User: The target is a transcriptional regulator from Burkholderia, with a binding site formed by helices and loops.

Target sequence: MDLRTYLDAERGRLVKLASAISAHASDISAWANKKRPVPVPFGWPIERATAGSVTRIDLFPRDVISDVWPELAQQKEIA

Starting minibinder: SIIKRMLESFAKVAFENIDESAETIKEKVKEQLKEDVKEVSDDDIDELVDKIMDYFSLNDVKNELEDISGDGAKILFILQFVEGIYRSVF

Predicted complex (target, then binder):
């Protein structure tokens, strides 16, 4: 699921995720509202902290996935 | 610092008007900063507030405030939220 949907599904997820990935709540809010792109180093930490509910494929455009995680780009093509 | 004073005043005014629209909060913050911070031009205050409000999600802030007890702690959360925006934009 996308980051905005994840945060809206339960109150308190914003601050909880912020704590889990050592990011500011305002940054996660801006990422979820697509005001700024998610930095690549936060991709796996977000996926891990959300227990796979928000994946790196959900967080990043196709060209970023292809450049940084080519193994994920191939998995998406196969599925 | 001047920036710290501006953001502290921002957070207080936003808290006092938290049930208003984001547009109303923006207007009230601009008014209060122009009164409180004479060291900064009105145009620079407008630019700062406009940029911060572009990233200020009123819904995300209000949702988190529901879990915070006490006005001081609520203002501190908003201050930290706005400080985070400032660091990322400026």
């Amino acid at each position: 699921m996308d980051l905005r949907t994840y945060l809206d599904a339960e109150r308190g997820r914003l601050v909880k995720l912020a704590s889990a990935i050592s990011a500011h709540a305002s940054d996660i809010s801006a990422w979820a509202n697509k005001k700024r792109p998610v930095p690549v180093p936060f991709g796996w930490p977000i996926e891990r902290a959300t227990a796979g509910s928000v994946t790196r494929i959900d967080l990043f455009p196709r060209d970023v996935i292809s450049d940084v995680w080519p193994e994920l780009a191939q998995q998406k093509e196969i599925a | 610092s001047i920036i710290k004073r501006m953001l502290e005043s921002f957070a207080k005014v936003a808290f006092e008007n938290i049930d208003e629209s984001a547009e109303t909060i923006k207007e009230k913050v601009k008014e209060q900063l122009k009164e409180d911070v004479k060291e900064v031009s009105d145009d620079d205050i407008d630019e700062l507030v406009d940029k911060i409000m572009d990233y200020f999600s009123l819904n995300d802030v209000k949702n988190e405030l529901e879990d915070i007890s006490g006005d001081g702690a609520k203002i501190l959360f908003i201050l930290q939220f706005v400080e985070g925006i400032y660091r990322s934009v400026f």

Where do they meet?

Advisor: Binder helices 3 to 5 face a site with basic Arg4, Arg11, Lys35 and Arg36, hydrophobic Leu14 and Val15, and a largely polar stretch from His24 to Ser29. All structures and binding effects here are computed judgments of a modelled interface, not measurements.

User: What does D54Q/Q80E do to the binder? Asp54 makes a backbone hydrogen bond with target Lys35, and Gln80 grazes target His24.

Advisor: Predicted affinity increases, making this the best design so far. Gln54 only brushes Lys35 and Glu80 has no lasting contact, but binder Arg87 gains a hydrogen bond to His24, which may explain the improvement.

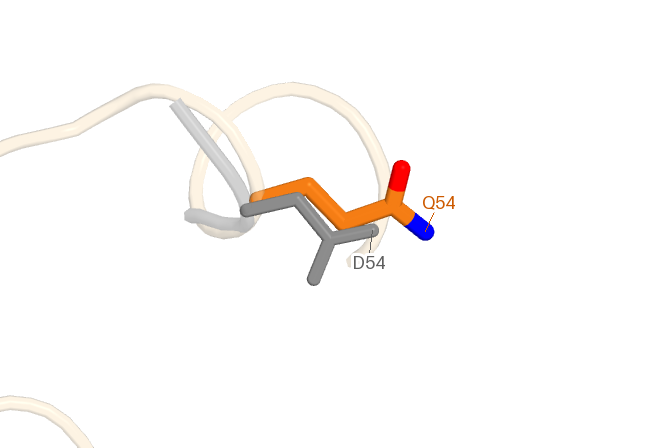
D54Q, with the old side chain gray and the new orange; target residues, blue in close-ups, are too distant to appear. In every panel, a dashed line is a polar contact in that particular model; the text goes by what most predictions agree on, which may be fewer bonds.

User: Building on that, what about Y55R/F77L? Tyr55 rests against target Lys35 and Arg36, and Phe77 against target Val15.

Advisor: Predicted affinity decreases sharply, so the variant is dropped. The binder cannot be placed reliably. Arginine may repel the basic loop, and leucine may cover Val15 less well.

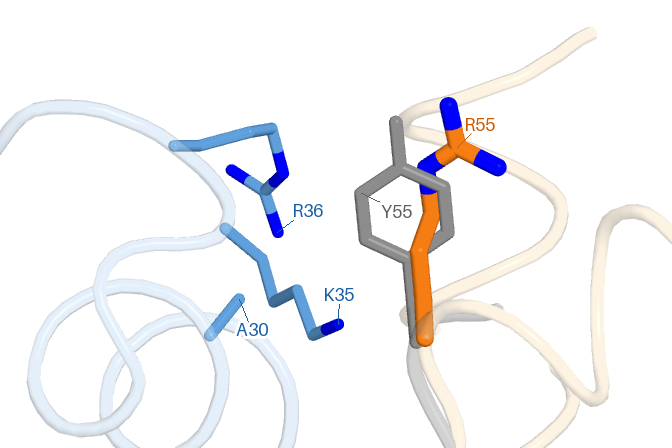
Y55R overlaid on the earlier pose, near target Lys35 and Arg36.

User: And E64R/E66M, in helix 4? Glu64 lies against target Leu14 and Val15, and Glu66 against target Arg11.

Advisor: A large decrease in predicted affinity rules it out. No dependable binding mode emerges, perhaps because a more positive helix suits this basic site poorly.

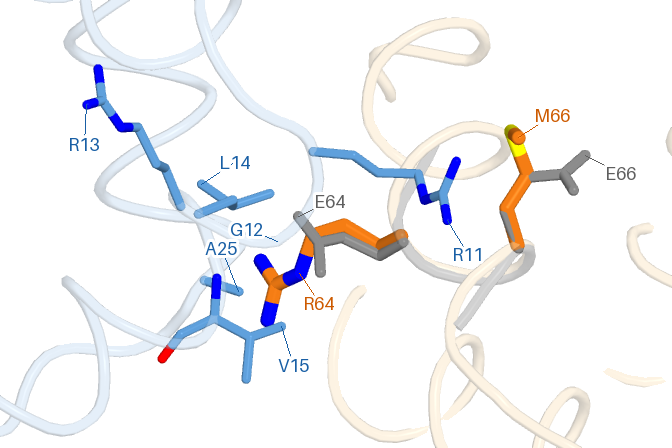
E64R/E66M on the earlier pose, near target Arg11, Leu14 and Val15.

User: How about D60F/S88N? Asp60 forms a salt bridge with target Arg4, a hydrogen bond with target Ser29, and touches target Leu14. Ser88 skims target Asp27 and Arg36.

Advisor: Predicted affinity decreases steeply, and neither swap stays. Placement is uncertain; plausibly, phenylalanine cannot replace aspartate's polar bonds.

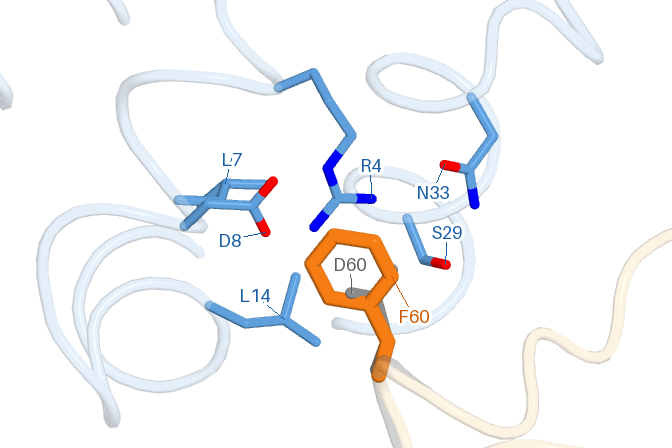
D60F on the earlier pose, near target Arg4, Leu14 and Ser29.

User: What about R87Q alone? Arg87, in helix 5, hydrogen-bonds to target His24.

Advisor: Predicted affinity increases, and the swap is kept. Gln87 retains that bond, while binder Ile85 now packs against target Ser26 and binder Ser88 hydrogen-bonds to target Asp27. A shorter, neutral side chain may let the helix settle better.

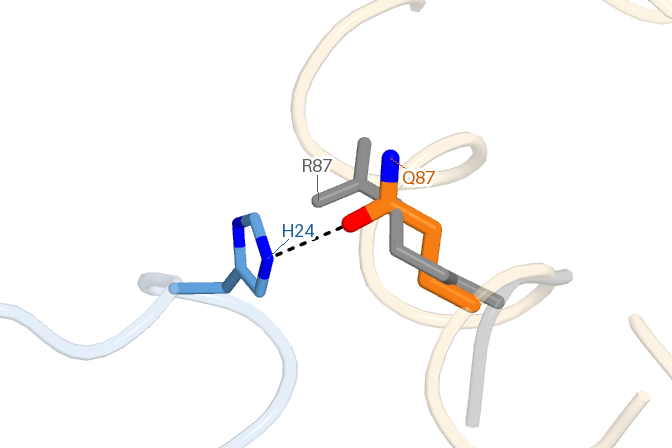
R87Q beside target His24.

User: And D60Y/F77V? Asp60 bonds to target Arg4 and Ser29, while Phe77 covers target Val15.

Advisor: Predicted affinity decreases greatly, so both are discarded. The binder sits differently, with Tyr60 against target Pro61 and Val64, and Val77 lacking a stable partner. Losing the old contacts probably undermines the original arrangement.

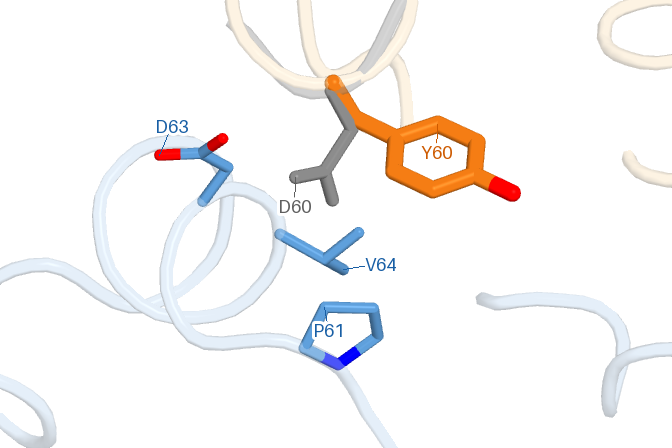
D60Y near target Pro61 and Val64, with the old binder overlaid on the new pose.

User: What happens with N63P/G84A? Asn63 touches target Arg11, and Gly84 grazes target His24, Ser26 and Asp27.

Advisor: The variant is rejected on a large decrease in predicted affinity. Pro63 still touches Arg11, Ala84 meets His24, and binder Asp60 gains a hydrogen bond to target Asn33, but binder Ile85, Gln87 and Ser88 lose theirs. Proline may distort helix 4, or the added methyl may displace helix 5.

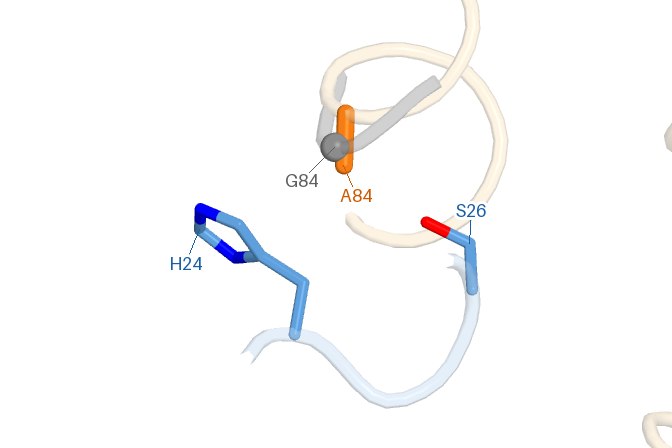
G84A beside target His24 and Ser26.

User: What about D60E, at the aspartate bonded to target Arg4 and Ser29?

Advisor: Predicted affinity decreases sharply, so aspartate stays. The binder has no reliable placement despite its unchanged charge, suggesting that side-chain length matters here.

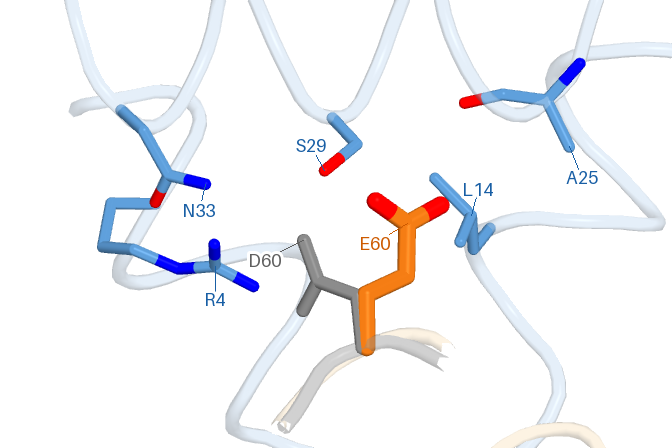
D60E on the earlier pose, near target Arg4 and Ser29.

User: And D60N/E64D? Asp60 pairs with target Arg4; Glu64 contacts target Leu14 and Val15.

Advisor: Again predicted affinity decreases greatly, and neither is kept. The binding mode is unresolved. Asparagine removes the charge and aspartate shortens the reach, and either could be responsible.

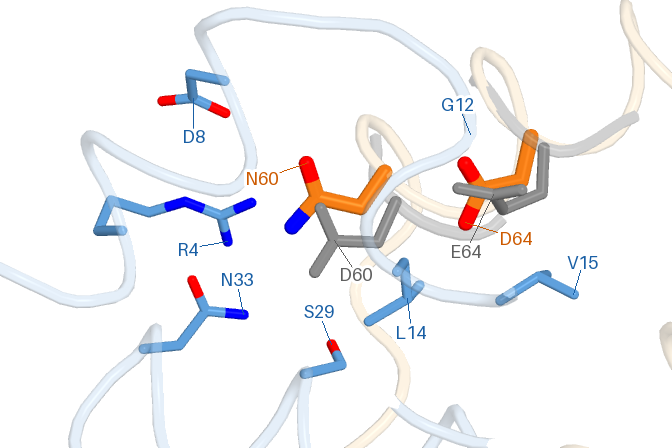
D60N/E64D on the earlier pose, near target Arg4, Leu14 and Val15.

User: How does E64D/E66Q fare? Glu64 touches target Leu14 and Val15, and Glu66 currently forms a salt bridge with target Arg11.

Advisor: It brings a steep decrease in predicted affinity and is set aside. No trustworthy contacts can be read. Both variants with Asp64 fare badly, hinting that glutamate's length matters, though neither isolates it.

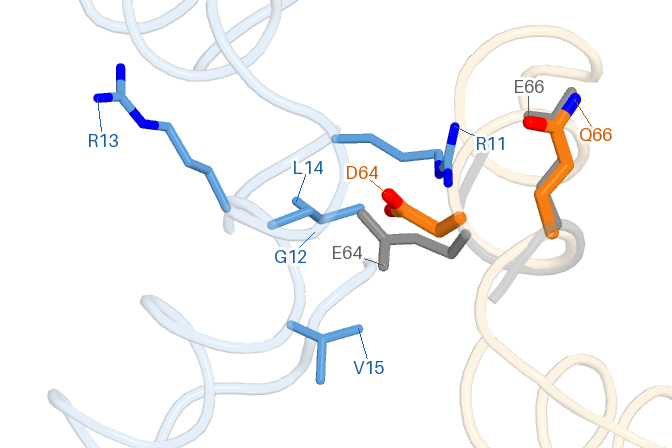
E64D/E66Q on the earlier pose, near target Arg11, Leu14 and Val15.

User: What about V29A/E66L? Val29, in helix 2, has no lasting target contact, while Glu66 pairs with target Arg11.

Advisor: Predicted affinity increases, and both carry forward. Leu66 lies against Arg11 without the salt bridge, perhaps suiting arginine's hydrocarbon stem. Ala29 stays off the interface but could contribute indirectly.

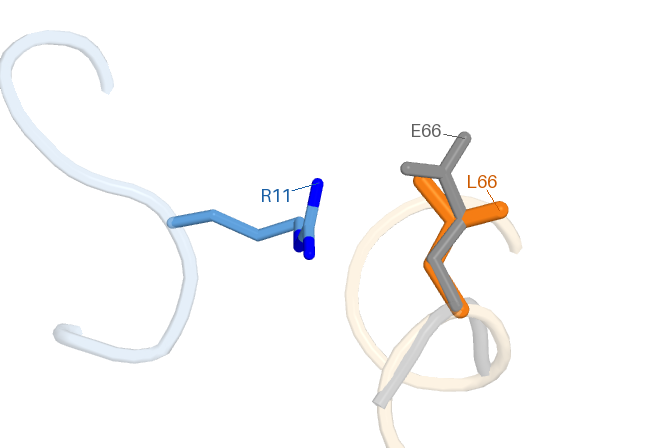
E66L beside target Arg11.

User: And L66E/Q87R? Leu66 touches target Arg11, and Gln87 hydrogen-bonds to target His24.

Advisor: Predicted affinity decreases greatly, so the best design so far stands. Glu66 regains its salt bridge, and Arg87 keeps the His24 bond while pairing with target Asp27. However, binder Ile85 and Ser88 lose their hydrogen bonds, which may matter more than added charge pairs.

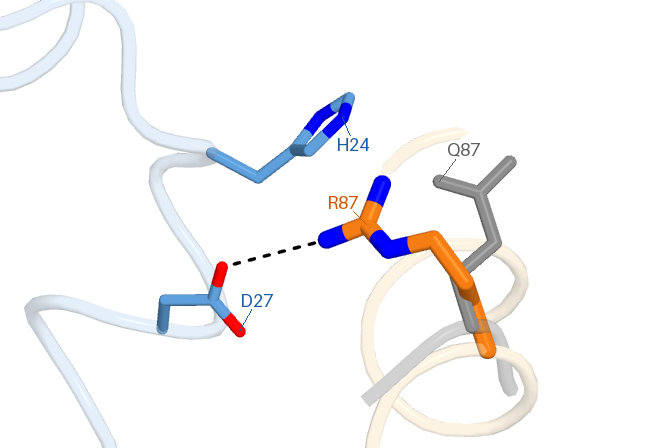
Q87R beside target His24 and Asp27.

User: What does Q54N/F81Y do? Gln54 brushes target Lys35. Phe81 sits against target Ala25, Ser26 and Ser29, with a backbone hydrogen bond to Ser26.

Advisor: Predicted affinity increases, and this becomes the best design so far. Asn54 hydrogen-bonds to Lys35. Tyr81 keeps the old contacts and adds a hydrogen bond to Ser29, against which binder Asp60 no longer packs. Either new bond could explain the gain.

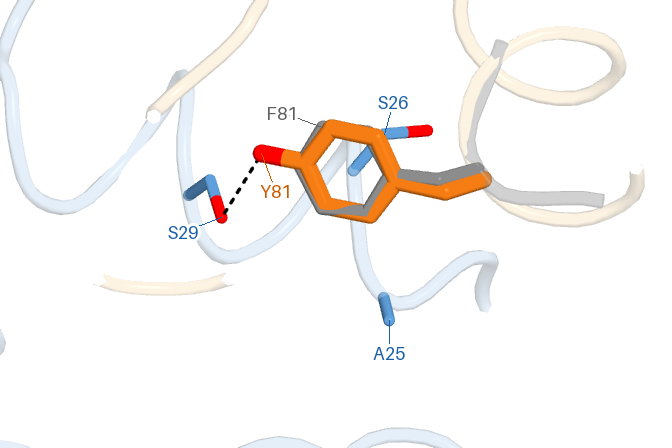
F81Y beside target Ala25, Ser26 and Ser29.

User: How about E64I/Q87N? Glu64 meets target Leu14 and Val15; Gln87 bonds to target His24.

Advisor: A large decrease in predicted affinity excludes both. The binder finds no convincing position. Branched isoleucine may fit poorly even beside hydrophobic residues, or asparagine may fall short of His24.

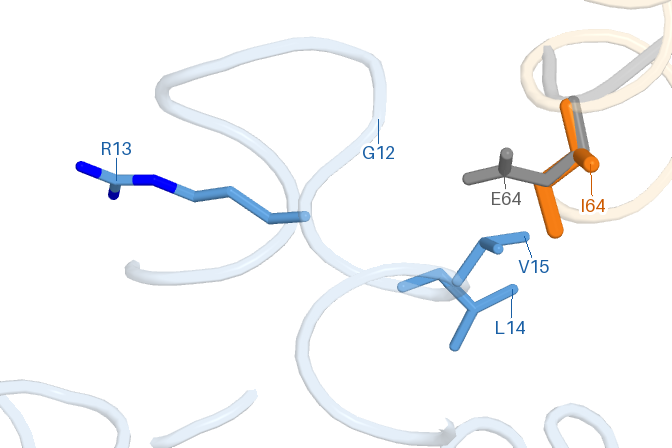
E64I on the earlier pose, near target Leu14 and Val15.

User: And N54D/Y81F? Asn54 hydrogen-bonds to target Lys35, and Tyr81 to target Ser29.

Advisor: Predicted affinity decreases, so neither stays. Both hydrogen bonds disappear, the likely cause, although Phe81 keeps the ring contacts and binder Asp60 packs against Ser29 again. Asp54 only grazes Lys35 despite their opposite charges.

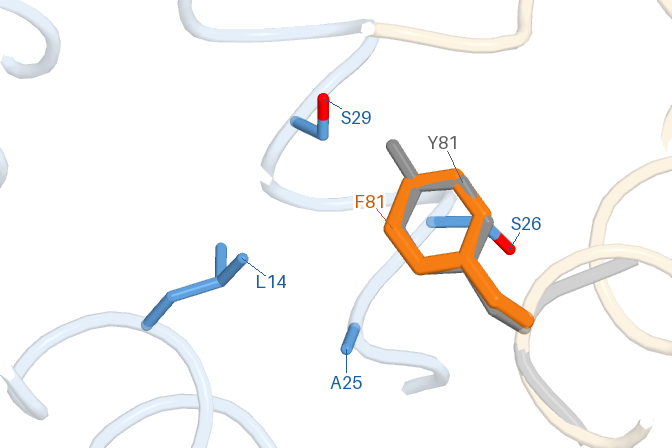
Y81F near target Leu14, Ala25, Ser26 and Ser29.

User: What about I85F? Ile85 contacts target Ser26 through packing and a backbone hydrogen bond.

Advisor: Predicted affinity decreases sharply, and isoleucine remains. Phe85 still touches Ser26, but the backbone bond is lost, as is binder Asn54's bond to target Lys35. The bulkier ring may shift the binder.

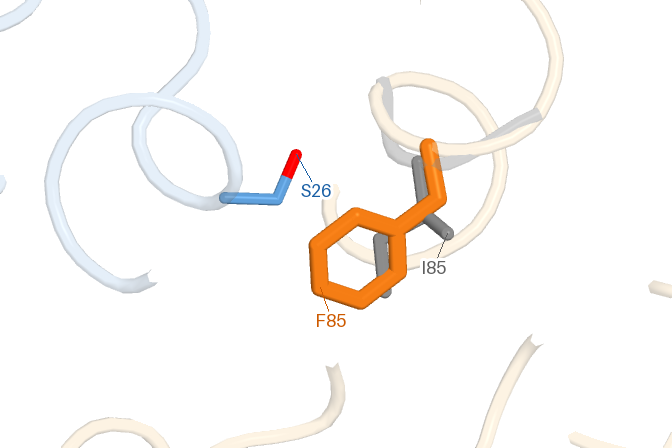
I85F beside target Ser26.

User: And V13T/Y81F? Val13, in helix 1, has no stable target partner, while Tyr81 hydrogen-bonds to target Ser29.

Advisor: Predicted affinity decreases, and the variant is dropped. Thr13 stays off the interface and binder Asp60 regains packing with Ser29, but binder positions 81 and 54 lose their bonds to target Ser29 and Lys35. This again points to tyrosine's hydroxyl, without isolating it.

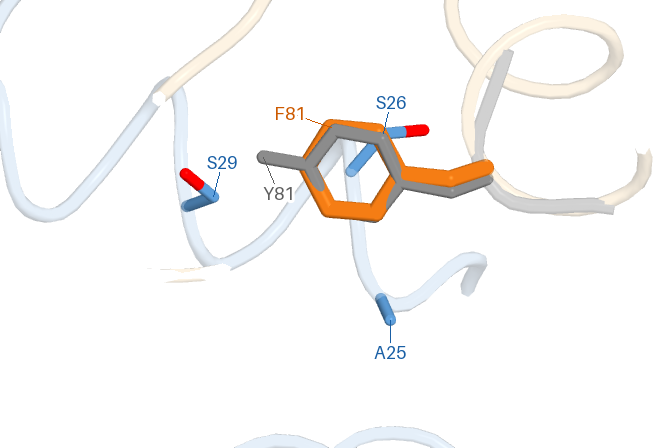
Y81F beside target Ala25, Ser26 and Ser29.

User: Which design is best overall?

Advisor: The one carrying V29A/D54N/E66L/Q80E/F81Y/R87Q. Its predicted affinity is far above the start's, and its interface is modelled with confidence.

Final sequence: SIIKRMLESFAKVAFENIDESAETIKEKAKEQLKEDVKEVSDDDIDELVDKIMNYFSLNDVKNELLDISGDGAKILFILEYVEGIYQSVF

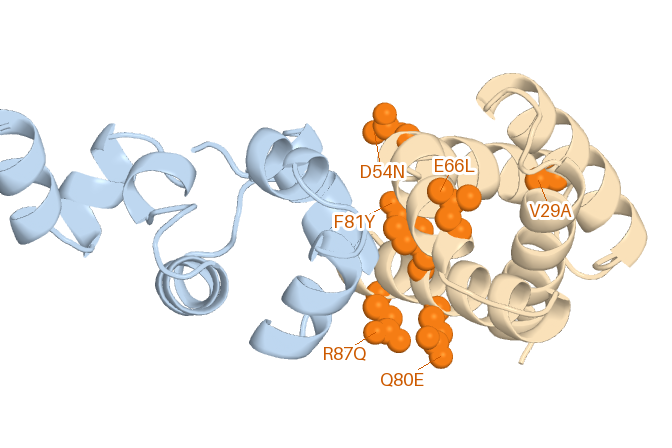
The final complex, with the target pale blue, the binder pale orange and changed side chains as orange spheres.

User: What does this target want from a binder?

Advisor: On binder helix 4, the predictions favor a short acid, Asp60, for target Arg4 and Ser29, the longer Glu64 against target Leu14 and Val15, and nonpolar Leu66 with acidic Asp67 at target Arg11. On helix 3, they favor polar Asn54 and aromatic Tyr55 beside the target's Lys35 loop.

On helix 5, they favor aromatic Phe77 on target Val15 and a hydroxyl-bearing ring, Tyr81, at target Ser29. Aliphatic Ile85, neutral Gln87 and small Ser88 engage target Ser26, His24 and Asp27, respectively.

Single swaps argue against a longer acid at binder position 60, phenylalanine at 85 and arginine at 87. Paired swaps, less conclusively, argue against positive charge at 55 or 64, shorter side chains at 64 or 77, and proline at 63 or added bulk at 84.